The target is a DUF2383 domain-containing protein from Pseudomonas.

Target sequence: MSGKADAFVDLIEVSRNGRTFYESAINAVSSPQLKALFSEMAQMKAGLVILLSSQTSLHGRQPANDSLFVSSFKVLYEQTRAALAEAGDTTYIQVLEESEDQLLHLLEQAIHDMPELEAKPLVQEQLQKAKLCHDHLLELKLRLNVA

Starting binder sequence: MSEELEEVLEEYIEELREEFEEEIEGVEGVSEEEKEELFEDLLSSVKKLAERTESPEELRDAYKEVSKGIKIAISMFKLLGKVRKLKEEEEEEQ

In silico complex, binder last:
């Protein structure tokens, strides 16, 4: 009973919450470019959920730490969304760039810790999508600092 | 719970306390009560993990994944503090 199949359980839950967050954030921002990016982010999060869930299912393990942090993630997600209420586009960009940077690092570490991970090309492809989405947010953030 | 399992659990509780002190105690934008609530929630999760394991080896293996969830929660909490500080700055400039 190793924790290899459980490696992604928390990232799956965070990605599921992230998809919901981006779907609602489309209506909270004003820039058409941000609306399009947030739609792309929601799609990327949905892809992570599907891919990471398939890795958990392939190993067929009963998760020992299944859903230990679901309540904590939900509370923190809801408090952050509430704090962003009526925030301008710039605040959304800054917050989400930082969040995606941190989640990308955690995803990379989780993948690195599973060297026997099957379907590694698909995992690397999804990782590249996550990196491109983060790079787009970072580009927008840097443009704000020029003004 | 065996003495060996309890020793591993205490090791991880101390690791959690040290990480929390390093990462959370200085966070602005959130109250001391909110920091304490987060710590107690994370501590509860670590203790629940120990209740589900039968050997020190199982706890060490399971903790590898639980530690990643802890890092996610800490990152989200720090982000919450930053969001609140950014909103305070926006309101002061109005």
């Amino acid at each position: 009973m190793s924790g290899k199949a459980d490696a992604f359980v928390d990232l799956i839950e965070v990605s599921r919450n992230g998809r919901t967050f981006y779907e609602s954030a489309i209506n909270a921002v004003s820039s058409p470019q941000l609306k399009a990016l947030f739609s792309e982010m929601a799609q990327m999060k949905a892809g992570l959920v599907i891919l990471l869930s398939s890795q958990t299912s392939l190993h067929g393990r009963q998760p020992a730490n299944d859903s230990l942090f679901v309540s904590s993630f939900k509370v923190l997600y809801e408090q952050t969304r509430a704090a962003l209420a009526e925030a301008g586009d710039t605040t959304y960009i800054q917050v989400l760039e930082e969040s995606e940077d941190q989640l990308l690092h955690l995803l990379e570490q989780a993948i690195h810790d599973m060297p026997e991970l099957e379907a590694k090309p698909l995992v690397q492809e999804q990782l590249q999508k996550a990196k491109l989405c983060h790079d787009h947010l970072l580009e927008l953030k840097l443009r704000l600092n020029v003004a | 719970m065996s003495e060996e399992l309890e020793e591993v659990l205490e090791e991880y509780i101390e690791e959690l306390r040290e990480e929390f002190e390093e990462e959370i105690e200085g966070v602005e934008g959130v109250s001391e009560e909110e920091k304490e609530e987060l710590f107690e929630d994370l501590l509860s999760s670590v203790k629940k993990l120990a209740e589900r394991t039968e050997s020190p080896e199982e706890l060490r293996d399971a903790y590898k994944e639980v530690s990643k969830g802890i890092k996610i929660a800490i990152s989200m909490f720090k982000l919450l503090g930053k969001v609140r500080k950014l909103k305070e700055e926006e309101e002061e400039e109005q």

The structures and outcomes described here are all computed predictions, and none has been measured in a laboratory.

The first design substitutes E34Y and F77W in the binder, and is predicted to bind far more weakly than the starting sequence. Originally, E34 in helix 2 only grazes target Q79, while F77 in helix 3 rests against target L76. The variant has no reliably predicted binding arrangement, so the harm cannot be traced to either aromatic ring. Both substitutions are dropped.

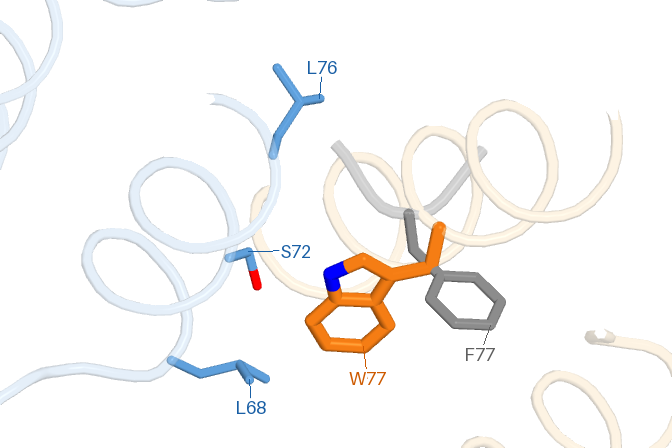
Binder substitution F77W near target L68, S72 and L76, with the old side chain gray, the new one orange and target residues blue. These views use one predicted model apiece and draw its polar contacts as dashes; only those that persist from model to model count as bonds in the text.

For D41S with S75V, the predicted outcome against the starting sequence is a gain. Binder position 41, in helix 2, brushes target S72 with either residue. In helix 3, S75 scarcely reaches target Q102, whereas valine packs against target S99, Q102 and L103. A branched, nonpolar side chain plausibly fills this site better than serine, although the two substitutions are not tested separately. Both are kept, making this the best design so far.

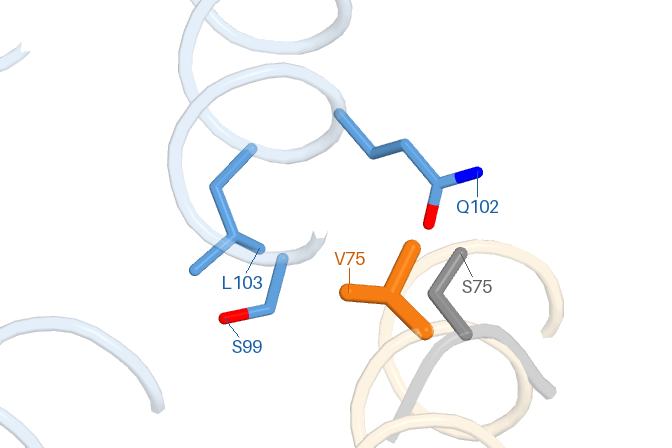
Binder substitution S75V beside target S99, Q102 and L103.

R52A with V75T is predicted to impair binding severely. In binder helix 2, alanine gives up the arginine's marginal contact with target L68. Threonine keeps the valine's packing partners and adds a hydrogen bond to target Q102. Placing a hydroxyl near target L103 may cost more in lost hydration than that bond repays, but R52A could equally be responsible. Neither is retained.

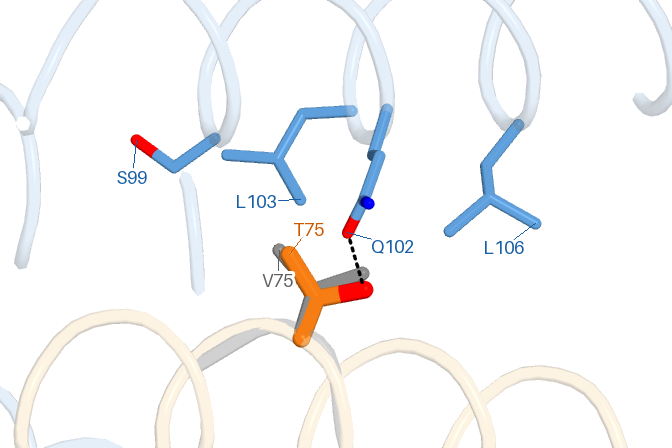
Binder substitution V75T among target S99, Q102, L103 and L106.

The K71Q and K82M variant, altered in helix 3, is expected to bind much more weakly than the best design so far. Binder position 71 lies against target L106 with either residue. Methionine at 82 preserves packing on target V95 and removes a like charge near target K141, but forfeits the salt bridge to target E98 and a hydrogen bond to the backbone of target Q94. These lost polar interactions may contribute, and both lysines stay.

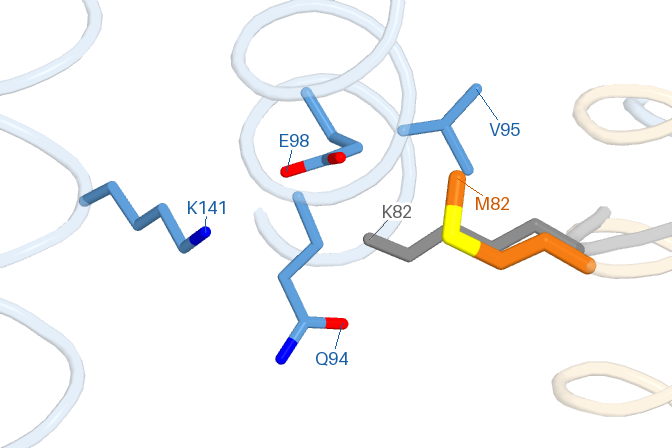
Binder substitution K82M with target Q94, V95, E98 and K141.

The predicted result of L42Q, R52S and V75P together is a large loss. Beforehand, binder L42 in helix 2 packs against target F69, R52 skims target L68, and V75 occupies its site by target L103. The variant cannot be placed with confidence. Glutamine makes a hydrophobic contact polar, and proline removes a backbone hydrogen bond donor within helix 3, so either could be disruptive. All three are discarded.

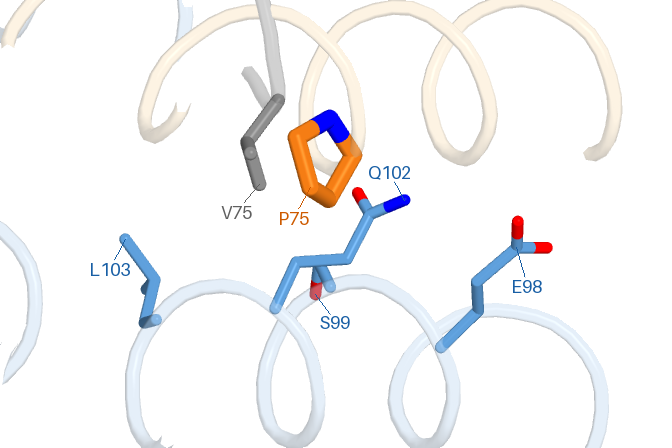
Binder substitution V75P, laid onto the earlier design's pose, with target E98, S99, Q102 and L103.

I70F with L86E greatly weakens predicted binding. Both original helix 3 residues make nonpolar contacts, I70 with target F69 and L86 with target V95. No dependable complex emerges for the variant. Crowding by the larger ring and a carboxylate beside a valine are both possible causes, and the pair is set aside.

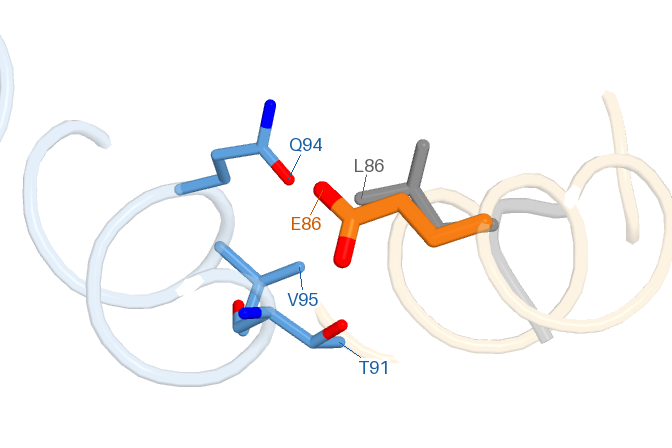
Binder substitution L86E, laid onto the earlier design's pose, near target T91, Q94 and V95.

The I70L, L86Y and E90Q variant is predicted to bind more weakly than the best design so far. Binder L70 hardly reaches target F69, on which isoleucine packed. Y86 extends its contacts from target V95 to T91 and Q94, while position 90 stays at the fringe of target T91. Binder K87 also loses its hydrogen bond to the backbone of target A85. The tyrosine's wider contact apparently does not offset the other changes, and none is adopted.

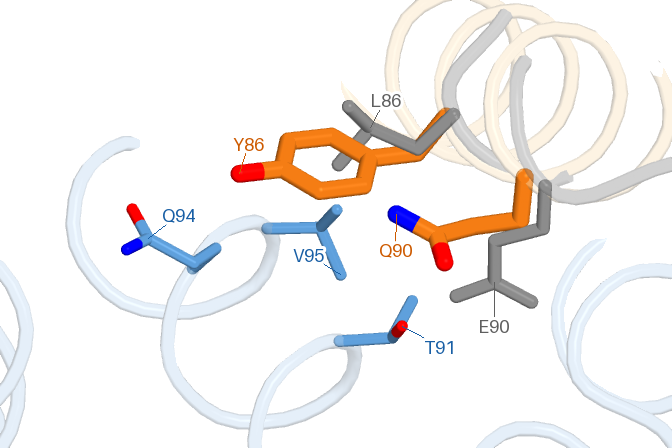
Binder substitutions L86Y and E90Q beside target T91, Q94 and V95.

For L86I alone, the predicted outcome is essentially no change. Leucine packs against target V95, while isoleucine only lightly touches target T91, Q94 and V95. Close packing at this binder position therefore seems dispensable. The best design so far keeps its leucine.

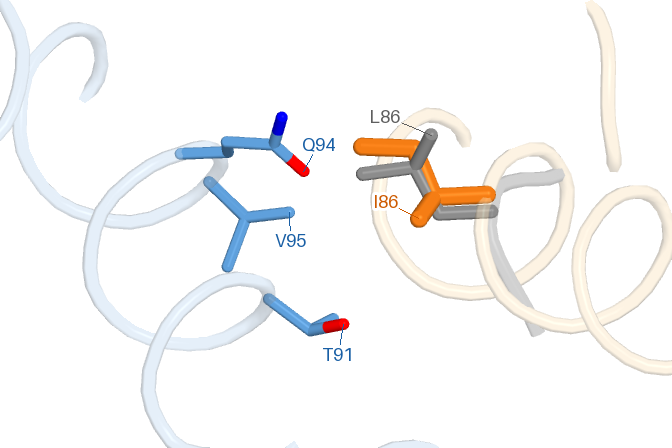
Binder substitution L86I beside target T91, Q94 and V95.

G69F is predicted to improve binding. Glycine, in binder helix 3, makes only glancing contact with target D10, F69 and F73. The new ring packs against each of these and also against target L11, A110 and M114. It appears to fill a largely hydrophobic hollow that glycine leaves empty. Binder R52 also gains a salt bridge to target D6 and a hydrogen bond to the backbone of target D66, although binder I72 loses contact with target D10 and L11. This single substitution is carried forward.

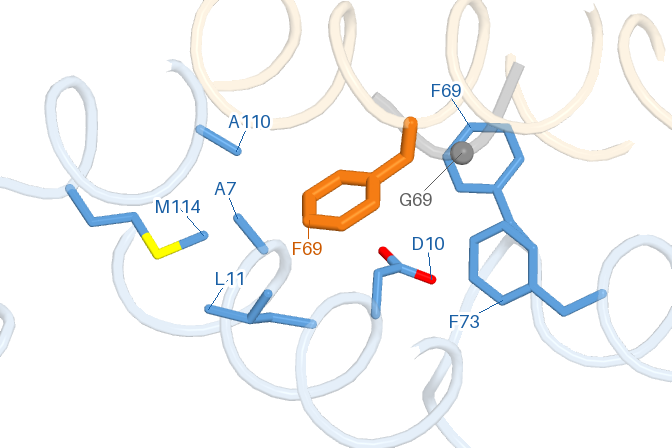
Binder substitution G69F among target A7, D10, L11, F69, F73, A110 and M114.

The S45G, V83A and E90K variant is expected to bind on a par with the best design so far, which now includes G69F. In binder helix 2, glycine loses the serine's packing on target L68 and F69 and its hydrogen bond to the L68 backbone. Binder A83 still meets target L84 and V95 but no longer target A83. K90 exchanges a hydrogen bond to target T91 for one to the backbone of target A87. The changes may be individually mild or may cancel, and they are not kept.

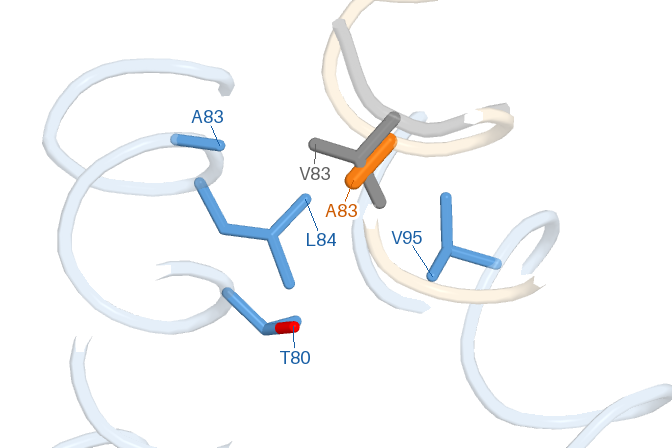
Binder substitution V83A with target T80, A83, L84 and V95.

For E65L with A73P, the prediction is a loss. In binder helix 3, leucine reaches target K4 and M114 as well as A7, the glutamate's partner. Proline packs against target F69, S72 and F73, where alanine merely brushed target L76. Meanwhile, binder K68 loses its packing on target Q109 and A110. Proline may distort the helix enough to outweigh the added contacts. Both substitutions are rejected.

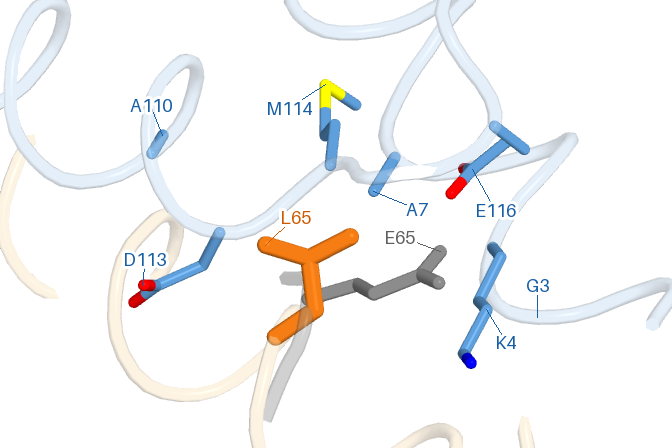
Binder substitution E65L with target G3, K4, A7, A110, D113, M114 and E116.

K64H with E65K makes no appreciable difference to predicted binding. Binder position 64 remains barely in reach of target D113, and position 65 shifts from target A7 to G3 and K4. Tolerance of a charge reversal suggests that this part of helix 3 makes few electrostatic demands. The best design so far is unchanged.

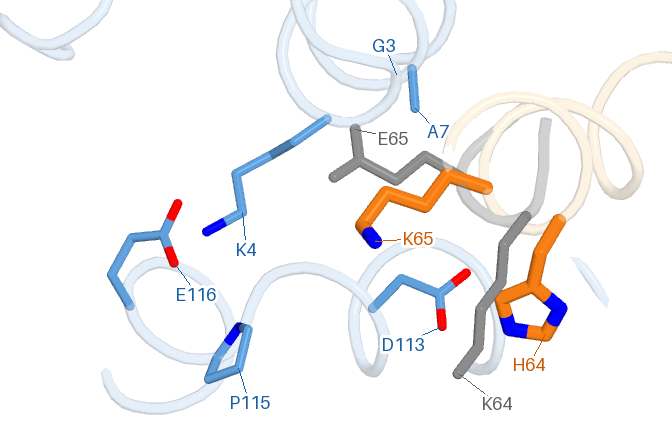
Binder substitutions E65K and K64H near target G3, K4, A7, D113, P115 and E116.

The S45G, M76L and L86I variant is expected to bind more strongly than the best design so far. Binder G45 again gives up the serine's contacts, and position 86 stays peripheral. In helix 3, leucine packs against the same target residues as methionine: F73, L76, Y77 and L103. Elsewhere, binder L49 gains contact with target D6, and binder A62 with target G3. The less flexible leucine may suit its hydrophobic site better, but the contacts do not clearly explain the gain. All three substitutions go forward.

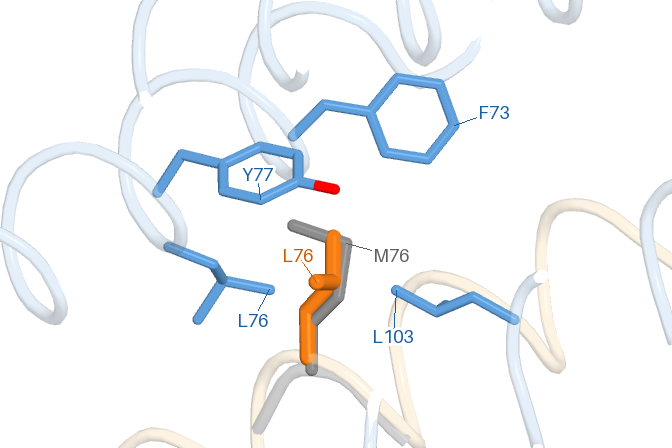
Binder substitution M76L among target F73, L76, Y77 and L103.

The predicted outcome of F69R, F77V and L79H, compared with this updated design, is a large loss. Binder R69 forms a salt bridge to target D10 and a hydrogen bond to the backbone of target D6, but abandons target L11, V14, F73, A110 and M114. V77 still meets target L76. Binder H79 gains a hydrogen bond to target S99 and loses the leucine's packing on target T80. The new polar bonds seem a poor exchange for hydrophobic burial, consistent with the earlier benefit of G69F. None is kept.

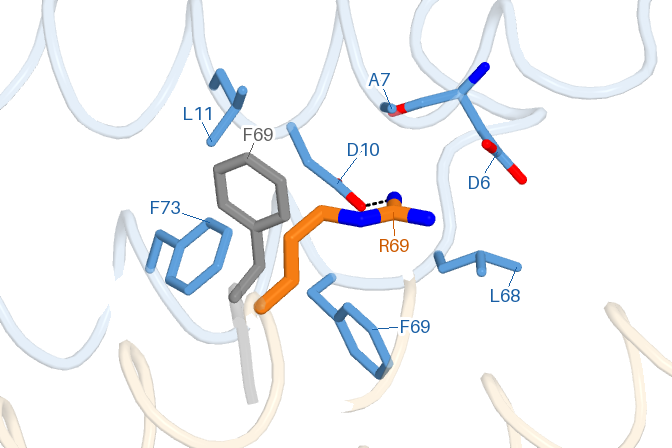
Binder substitution F69R with target D6, A7, D10, L11, L68, F69 and F73.

E65D, A73M and E90D together are predicted to impair binding. Binder D65 forms a salt bridge with target K4, against which glutamate only packed, while the shorter D90 loses the hydrogen bond to target T91. M73 presses against target F69, S72 and F73, much as proline did. Both replacements of binder A73 occur in designs predicted to be weaker, which suggests limited room there, though neither is tested alone. The three are dropped.

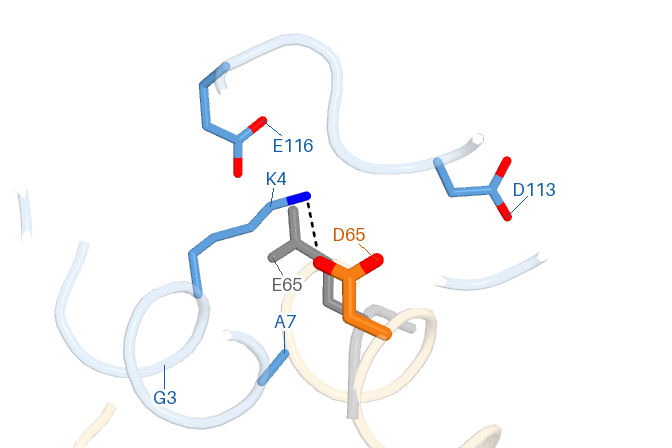
Binder substitution E65D near target G3, K4, A7, D113 and E116.

The R52A and L80N variant is expected to bind far more weakly than the best design so far. Despite the nearby positive charge of target R61, binder R52 pairs with target D6 and bonds to the backbone of target D66. Binder L80, in helix 3, lies against target Q79. The variant's position on the target is uncertain. Alanine cannot make the arginine's polar bonds, and asparagine is both polar and a poor helix former, so either may contribute. Both original residues remain.

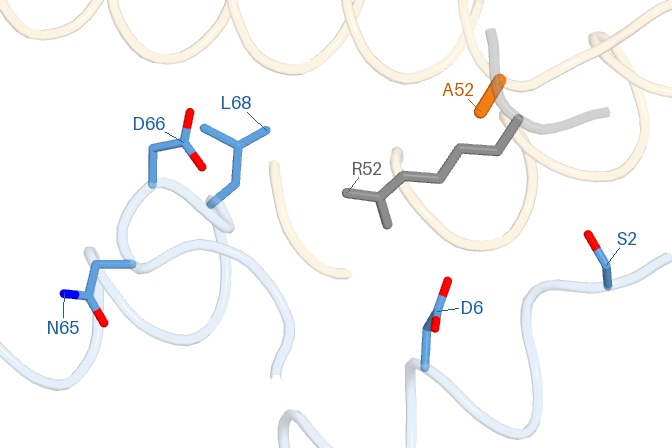
Binder substitution R52A with target S2, D6, N65, D66 and L68.

For V46I with K48L, both in binder helix 2, the predicted outcome is a draw. Position 46 barely meets target F69 with either residue. Leucine at 48 packs against target L68, which lysine only grazed, but extra contact with this loop residue brings no evident benefit. Neither is adopted.

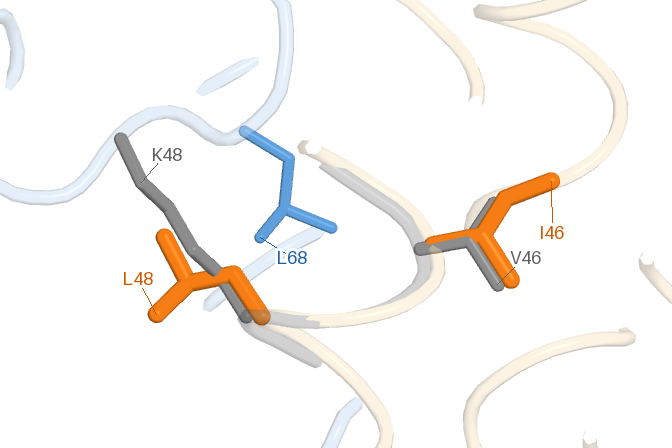
Binder substitutions K48L and V46I near target L68.

The best design overall carries D41S, S45G, G69F, S75V, M76L and L86I. It has a confidently modelled interface and is predicted to bind far better than the starting sequence.

Final binder sequence: MSEELEEVLEEYIEELREEFEEEIEGVEGVSEEEKEELFESLLSGVKKLAERTESPEELRDAYKEVSKFIKIAIVLFKLLGKVRKIKEEEEEEQ

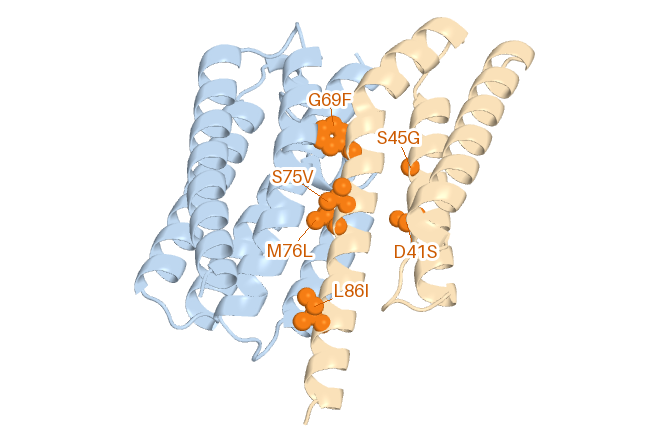
The whole final complex, with the target pale blue, the binder pale orange and the side chains that differ from the start as orange spheres.

The predictions favor a binder that presents a continuous hydrophobic face along helix 3. The clearest preference is for phenylalanine at binder position 69, filling the hollow around target L11, F69, F73, A110 and M114. Evidence from combined substitutions also favors valine at 75 and leucine at 76, both against target L103. Binder I70, I72, F77, L79, L80 and V83 extend this face, while L42 and L49 in helix 2 cover the target loop at L68 and F69.

Around that face, the modelled interface pairs positive binder side chains with target acids: R52 with D6, K68 with D113 and K82 with E98. Every design that replaces R52 or K82 is predicted to be much weaker, though always alongside other substitutions. Binder positions 45, 46, 48, 64, 65, 86 and 90 each accept at least one alternative. The predictions argue against proline within helix 3, added bulk at 73, and polar or charged replacements for the hydrophobic residues, even when these offer a new hydrogen bond or salt bridge.